Target, a thioesterase from Chitiniphilus: MPRIKIEPPAHVEYSVTLQVRASDLNYGGHLANHALLTLLQEARLGWLASHGLSETGADGHPGIILGDLAVCFASEAFLGEQLAIDVGVAEYTRVAVALRYAVREVATARLVATASTSCVFFDYHSRKVVPVPQSLKSTQSSGTSAASR

Starting binder: GKSLTLIAKLEAKLEGEDYYYLLNIDAEKDEDGNVMIEIEIFEFDDKGEQKNPGSLFIYRDFDKAEKFLEELFKDQDEETKEALKKFLDEIRR

Modelled complex:
Amino acid sequence: MPRIKIEPPAHVEYSVTLQVRASDLNYGGHLANHALLTLLQEARLGWLASHGLSETGADGHPGIILGDLAVCFASEAFLGEQLAIDVGVAEYTRVAVALRYAVREVATARLVATASTSCVFFDYHSRKVVPVPQSLKSTQSSGTSAASR
Amino acid sequence: GKSLTLIAKLEAKLEGEDYYYLLNIDAEKDEDGNVMIEIEIFEFDDKGEQKNPGSLFIYRDFDKAEKFLEELFKDQDEETKEALKKFLDEIRR
């Protein structure tokens, strides 16, 4: 069985810095594996918002349904550490985007995790899968950074 | 939901060392009755020391999860592959 790896995003489109909080820790005193998923969600929400989108959608814009998720943990993270989360697009299909993530501790650049999520665009009013918004396919998009939380 | 814990042996080709994966496989149904499969994978050495924090996979497509797990276990012993197949057959029901 080969060692499992997820590559970082080839092109970073969005970054956010988030701090490891006490509520994020497991019993052993480091970032819980499932707590990382919440931090990735905040980064994904920021990326969506930088394109005028949200997970639940609004008039004129679809929401998303999360499909598959994968995380490879490279190192532990500890209370009070600042984590930079880089988000990029690996692939667009007609109805979905594959996002790639890299999570690094800011002070040392230590890799904490890499991740991948698939996001299917979905109109929650009609309950139908819809095409990827054209605004996301633009090569003219600028990267956006958010303040730490 | 149903769960299965498997131990799979692998050799790290770059280092020539044996590594073992412990896989926790949990299957649950969401509110709409769709199956969700969560796979936690932990890596440890011959001494039982965890080498890395691990990996996490969540599939909301049973066929994709099945293919992933069958590919991961294709080179494992028959007893392990039979346990996986039995578990997956029970979830598909």
């Amino acid at each position: 069985m080969p060692r499992i790896k997820i590559e970082p995003p080839a092109h970073v489109e969005y970054s956010v810095t988030l701090q490891v909080r006490a509520s994020d820790l497991n019993y052993g005193g480091h970032l819980a594996n499932h707590a990382l998923l919440t931090l990735l969600q905040e980064a994904r929400l920021g990326w969506l918002a930088s394109h005028g989108l949200s997970e639940t959608g609004a008039d004129g814009h679809p929401g998303i349904i999360l499909g598959d998720l994968a995380v490879c943990f490279a190192s532990e993270a500890f209370l009070g550490e600042q984590l930079a989360i880089d988000v990029g697009v690996a692939e667009y299909t007609r109805v979905a985007v594959a996002l790639r993530y890299a999570v690094r501790e800011v002070a040392t650049a230590r890799l904490v995790a890499t991740a991948s999520t698939s996001c299917v665009f979905f109109d929650y009013h009609s309950r139908k899968v819809v095409p990827v918004p054209q605004s996301l396919k633009s090569t003219q998009s600028s990267g956006t950074s958010a303040a730490s939380r | 939901g149903k769960s299965l814990t498997l131990i799979a042996k692998l050799e790290a080709k770059l280092e020539g060392e044996d590594y073992y994966y412990l896989l926790n496989i949990d299957a649950e149904k969401d509110e709409d009755g769709n199956v969700m499969i969560e796979i936690e994978i932990f890596e440890f050495d011959d001494k039982g020391e965890q080498k890395n924090p691990g990996s996490l996979f969540i599939y909301r497509d049973f066929d994709k999860a099945e293919k992933f797990l069958e590919e991961l276990f294709k080179d494992q012993d028959e007893e392990t592959k039979e346990a996986l197949k039995k578990f997956l057959d029970e979830i598909r029901r």

Every structure and outcome here is a model's prediction, and real binding may differ.

## Variant 1: F57N/R60E

Q: Binder F57 rests against target I4 and A70, and the backbone of binder R60 hydrogen-bonds to target D68. What does F57N/R60E do?

A: It is predicted to bind worse than the parent sequence. N57 only grazes target L69 and A70, while E60 keeps the backbone bond. Losing the ring's hydrophobic cover, or placing an acid near D68, could be responsible.

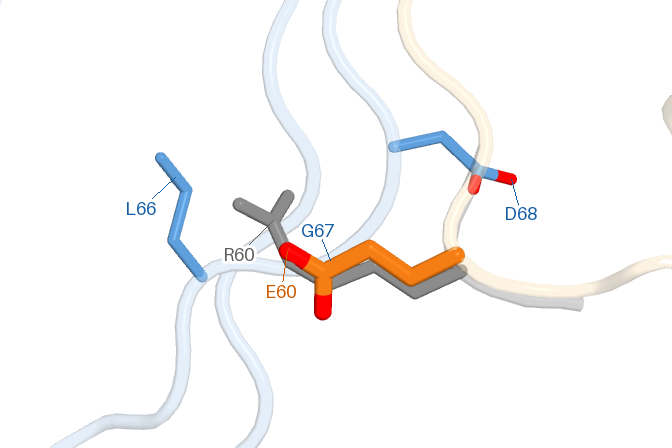
R60E beside target L66, G67 and D68, with the old side chain gray, the new one orange and target residues blue. In every panel, a dashed line is a polar contact in that particular model; some don't hold up in repeat predictions, and the text doesn't count them.

## Variant 2: S55F/L56V

Q: Binder S55 touches target C72, while binder L56 touches target L37 and pairs its backbone with V71. How does S55F/L56V fare?

A: It is a predicted gain and becomes the parent sequence. F55 reaches target I4 as well as C72, and V56 keeps the pairing while trading L37 for F73. Binder E17 and Y19 also engage target R3 and M1, respectively. The ring may bury more hydrophobic surface, and valine suits a strand, but their contributions are not separated.

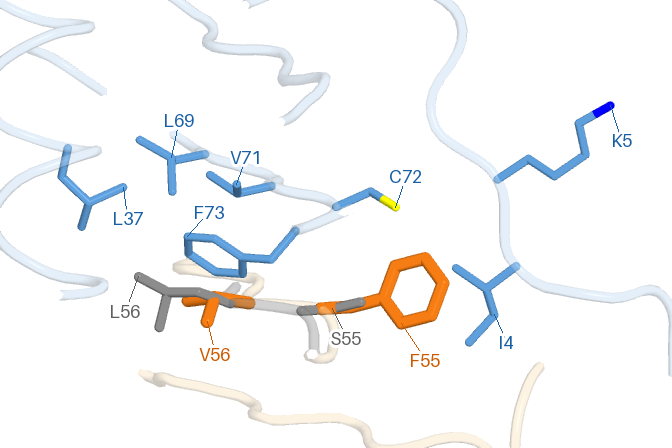
S55F/L56V with target I4, L37, V71, C72 and F73.

## Variant 3: F57L/R60Y

Q: Binder F57 covers target I4 and A70, and binder R60 bonds through its backbone to target D68. What follows from F57L/R60Y?

A: The variant scores below the parent sequence. L57 keeps A70 but loses I4, and Y60 lies against target G67 without the D68 bond. Leucine may be too small to span the patch, though either substitution could be costly.

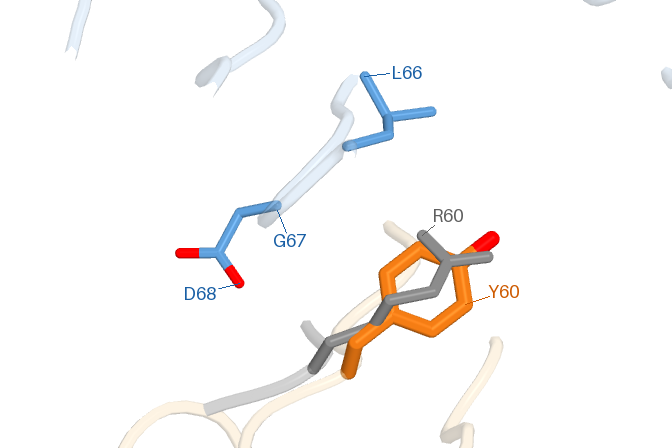
R60Y near target L66, G67 and D68.

## Variant 4: Y19L/Y59N

Q: Binder Y19 hydrogen-bonds to the backbone of target M1 and leans on R3, while binder Y59 lies against target D68. What happens with Y19L/Y59N?

A: It is predicted to bind far worse. L19 hardly reaches R3, N59 just brushes target G67, and binder Y21 lets go of target I4. Two rings disappear together, so this variant alone cannot show which matters.

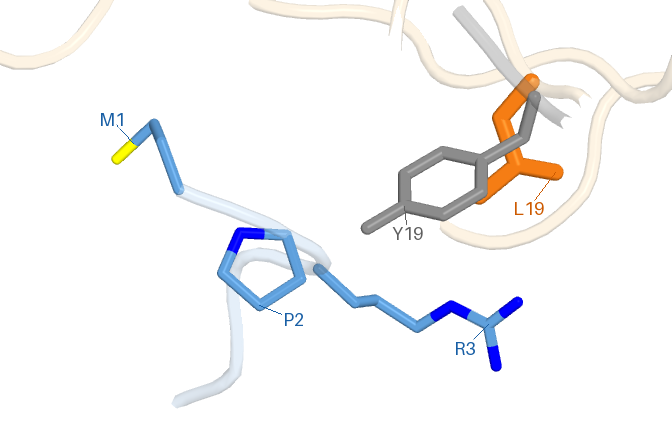
Y19L with target M1, P2 and R3.

## Variant 5: K13E/F57H

Q: Binder K13 skims target M1, and binder F57 contacts target I4 and A70. How does K13E/F57H compare?

A: The calculation disfavors it. E13 has no stable contact, and H57 retains only A70. Like asparagine and leucine, histidine loses I4, suggesting that position 57 needs a large hydrophobic ring, although each replacement came with a second substitution.

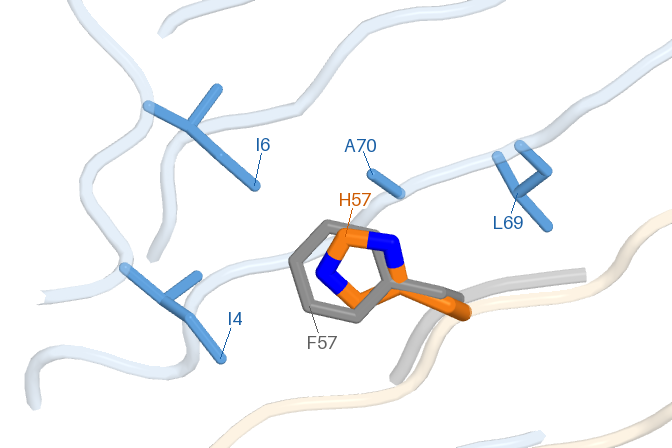
F57H near target I4, I6, L69 and A70.

## Variant 6: E43D/L72V

Q: Binder E43 forms a salt bridge with target R3, and binder L72, on a helix, touches target I4. What does shortening both with E43D/L72V do?

A: It is predicted to be harmful. D43 keeps the bridge and V72 shifts to target M1, but binder E17 and Y19 lose R3. The shorter side chains may hold the target's N-terminal loop in a less favorable position.

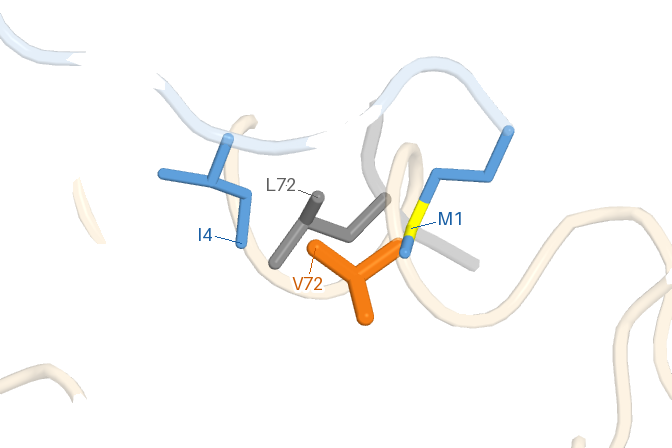
L72V with target M1 and I4.

## Variant 7: F55Q/E66K

Q: Binder F55 sits against target I4 and C72, while binder E66 has no consistent partner. What comes of F55Q/E66K?

A: The result is a predicted loss. Q55 touches target R3 and C72 and hydrogen-bonds to the I4 backbone, while K66 stays out of contact. A polar bond seems a poor substitute for hydrophobic packing, though an indirect effect of K66 is possible.

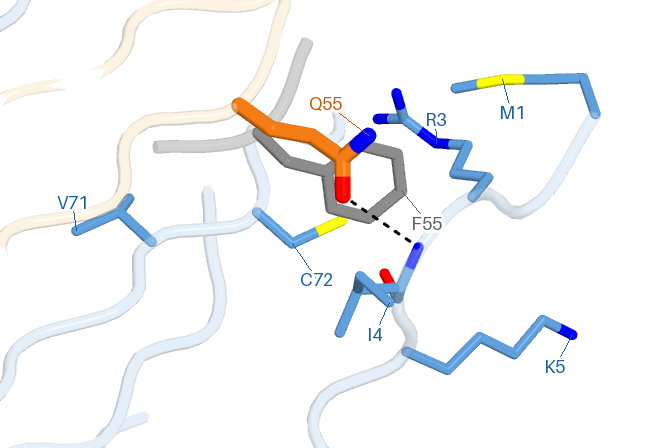
F55Q with target R3, I4 and C72.

## Variant 8: G54A/Y59F

Q: Binder G54 pairs its backbone with target F73, and binder Y59 rests on target D68. How does G54A/Y59F fare?

A: It is predicted to be harmless, with no gain, so the parent sequence stays. A54 keeps the pairing and F59 keeps D68. Both the added methyl and the missing hydroxyl appear tolerated.

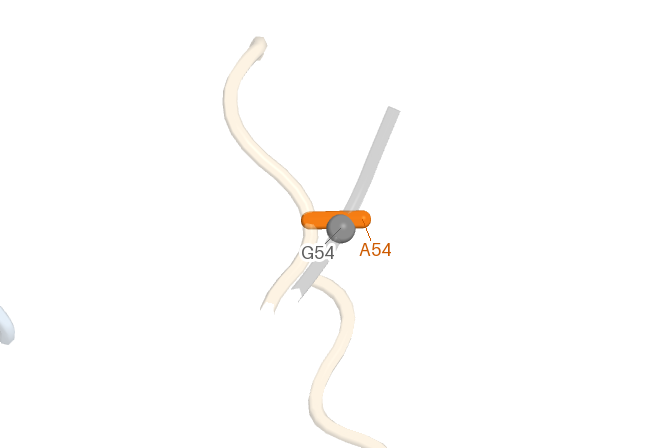
G54A, with no target residue close enough to draw.

## Variant 9: E17L/Y59Q

Q: Binder E17 makes a salt bridge with target R3, and binder Y59 contacts target D68. What is the effect of E17L/Y59Q?

A: It scores far below the parent sequence. The model cannot place the binder reliably, so no new contacts can be read. Both large losses so far replace the ring at 59 with an amide, which points to that position without isolating it.

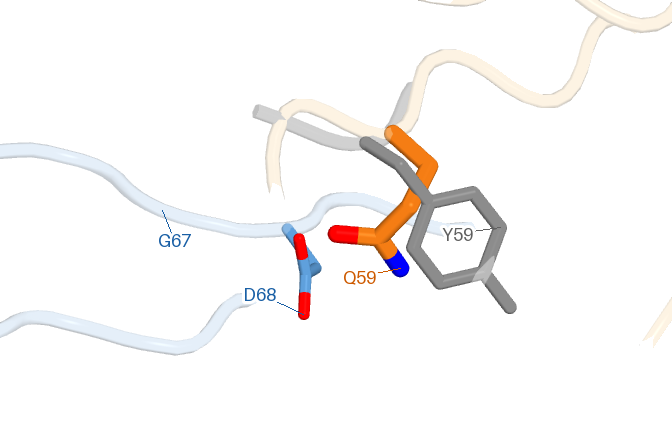
Y59Q near target G67 and D68, with the variant laid onto the earlier design's pose.

## Variant 10: E17K/Y19V

Q: Binder E17 and Y19 both touch target R3, and Y19 also bonds to the target M1 backbone. What does E17K/Y19V do?

A: It scores about level with the parent sequence and is not kept. Neither new residue holds a contact, and binder Y21 and I41 lose target I4. Positions 17 and 19 look dispensable, which strengthens the case that position 59 caused the large losses.

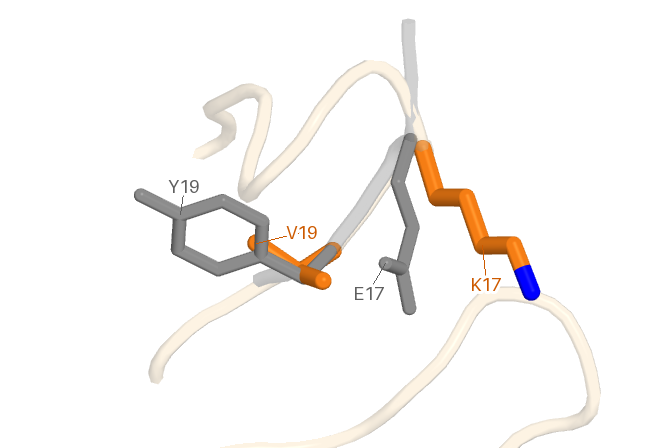
E17K/Y19V, with the old binder laid onto the new pose and no target residue close enough to draw.

## Variant 11: P53L/Y59F

Q: Binder P53, at the start of the pairing strand, touches target F73, A74 and S75, while binder Y59 meets target D68. What about P53L/Y59F?

A: It is predicted to bind far better and becomes the parent sequence. L53 keeps those contacts, adds target E76 and forms a backbone hydrogen bond with F73, while F59 stays on D68. Because Y59F appeared neutral alongside G54A, P53L is the likelier cause. Leucine has the backbone NH that proline lacks and can extend the strand pairing.

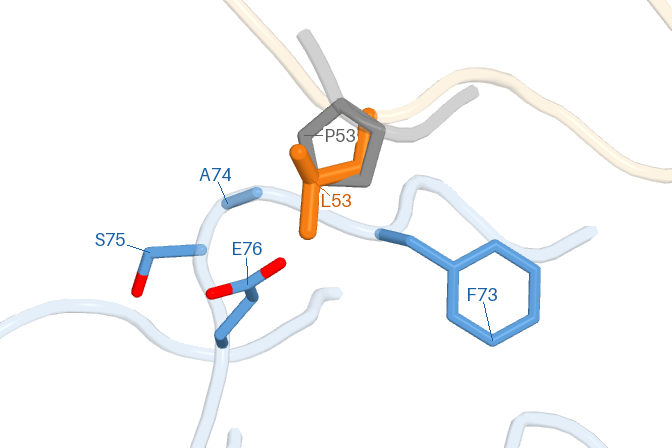
P53L with target F73, A74, S75 and E76.

## Variant 12: Y19F/R60N

Q: Binder Y19 engages target M1 and R3, and binder R60 touches target G67 and bonds to D68. How does Y19F/R60N compare?

A: The prediction is essentially unchanged, and the parent sequence stays. F19 touches M1 and R3 without the hydrogen bond, and N60 bonds to the G67 backbone. Arginine seems optional at 60, so the losses in variants 1 and 3 may owe more to position 57.

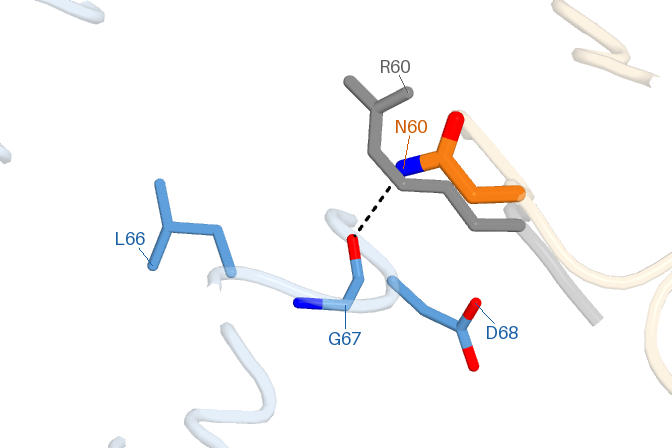
R60N beside target L66, G67 and D68.

## Variant 13: A12T/Y19M

Q: Binder A12 grazes target M1, while binder Y19 bonds to M1 and rests on R3. What follows from A12T/Y19M?

A: It is predicted to bind worse. T12 makes no lasting contact, M19 only brushes R3, and the salt bridge from binder E17 disappears. Variant 10 loses similar contacts at no cost, so they do not explain this outcome.

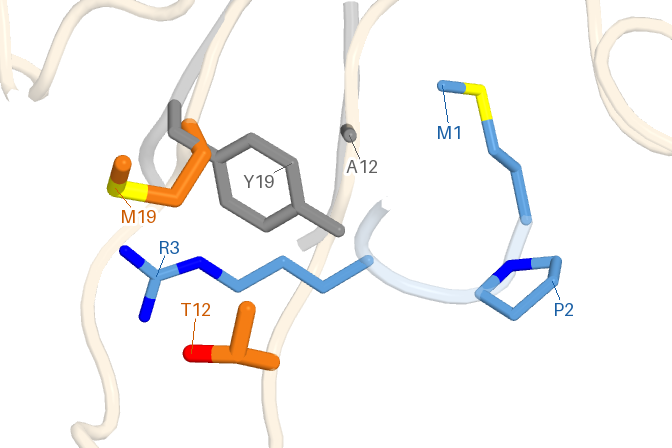
A12T/Y19M near target M1, P2 and R3.

## Variant 14: L10K/Y19R

Q: Binder L10 has no stable target contact, and binder Y19 meets target M1 and R3. What happens with L10K/Y19R?

A: The calculation disfavors it. K10 touches target M1, P2 and R3, R19 holds no contact, and binder E43 loses its salt bridge to R3. Added positive charge near that arginine may be the problem, although lysine was tolerated at 17.

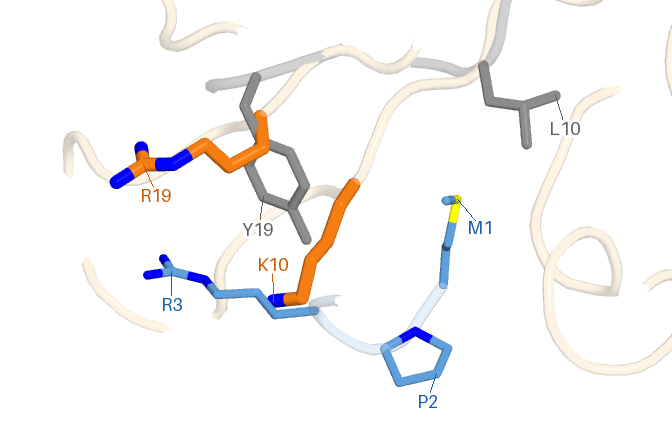
L10K/Y19R with target M1, P2 and R3.

## Variant 15: E17Q/F59Y

Q: Binder E17 pairs its charge with target R3, and binder F59 lies on target D68. What does E17Q/F59Y do?

A: It scores about the same and is not kept. Q17 only skims R3, while Y59 maintains the D68 contact. Either ring seems to serve at 59, further supporting P53L as the source of the predicted gain in variant 11.

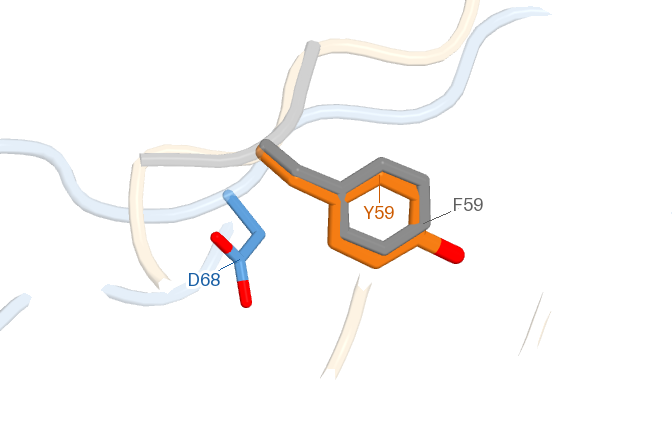
F59Y beside target D68.

## Variant 16: L72V/D75P

Q: Binder L72 contacts target M1 and I4, and binder D75, in a loop, brushes M1. How does L72V/D75P fare?

A: It is predicted to be harmless, but the parent sequence stays. V72 just reaches M1, P75 settles against it, and binder D18 takes over from E17 in bridging to target R3. Either proline compensates for the smaller valine, or E43D was the costlier part of variant 6.

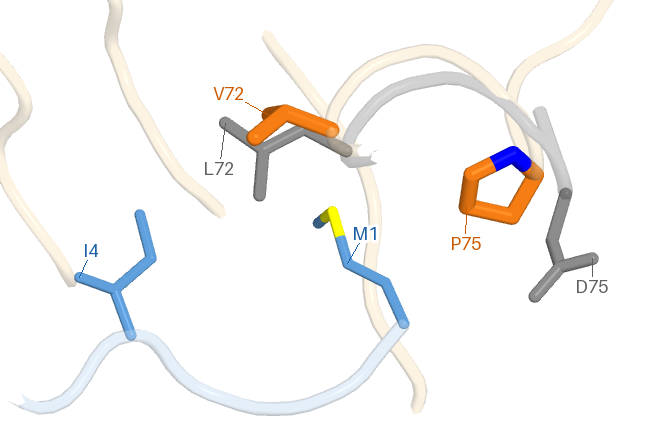
L72V/D75P with target M1 and I4.

## Variant 17: Y19L/I41L

Q: Binder Y19 touches target M1 and R3, and binder I41 rests against target I4. What comes of Y19L/I41L?

A: There is no clear predicted change, and it is not kept. L19 loses its contacts, while L41 still meets I4. Tolerance of Y19L here suggests that Y59N drove the large loss in variant 4.

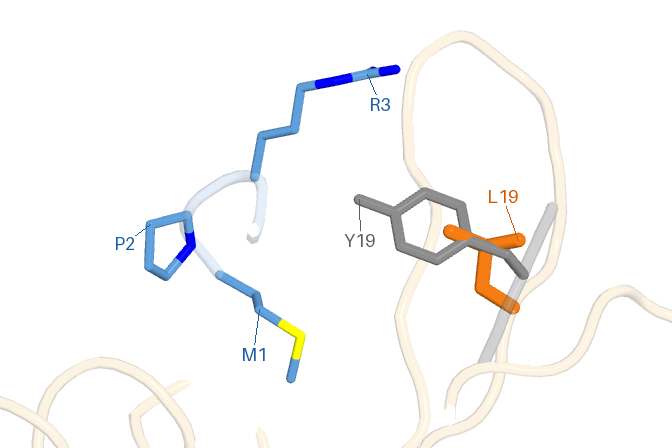
Y19L near target M1, P2 and R3.

## What the predictions favor

The best design is variant 11, which carries P53L/S55F/L56V/Y59F and is predicted to bind far better than the starting binder.

Final binder: GKSLTLIAKLEAKLEGEDYYYLLNIDAEKDEDGNVMIEIEIFEFDDKGEQKNLGFVFIFRDFDKAEKFLEELFKDQDEETKEALKKFLDEIRR

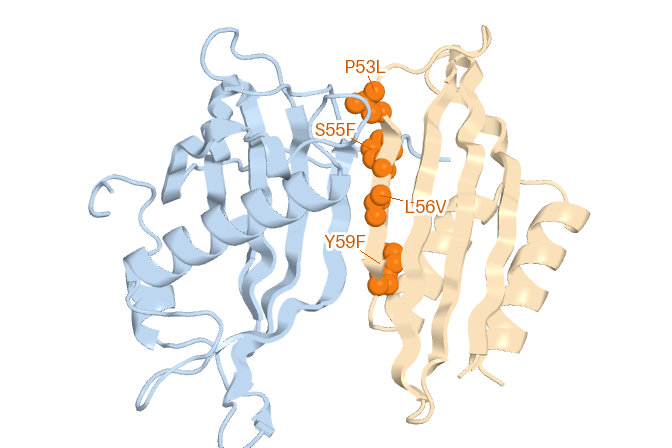
The final complex, with the target pale blue, the binder pale orange and side chains that differ from the start as orange spheres.

The predictions favor a binder strand whose positions 53, 54, 56 and 58 pair through their backbones with target F73, V71 and L69. Position 53 does best with leucine, which offers both a backbone NH and packing against target F73 through E76. Large hydrophobic rings are favored at binder 55 and 57, covering target I4, I6, A70 and C72, and either phenylalanine or tyrosine suits 59, against target D68.

Binder Y21, I41 and L72 add hydrophobic contact with target I4, while binder E43 and K64 form salt bridges with target R3 and D68, respectively. Binder 17, 19 and 60 accept some substitutions. The main things to avoid appear to be proline at 53, smaller or polar residues at 55 and 57, and above all an amide in place of the ring at 59.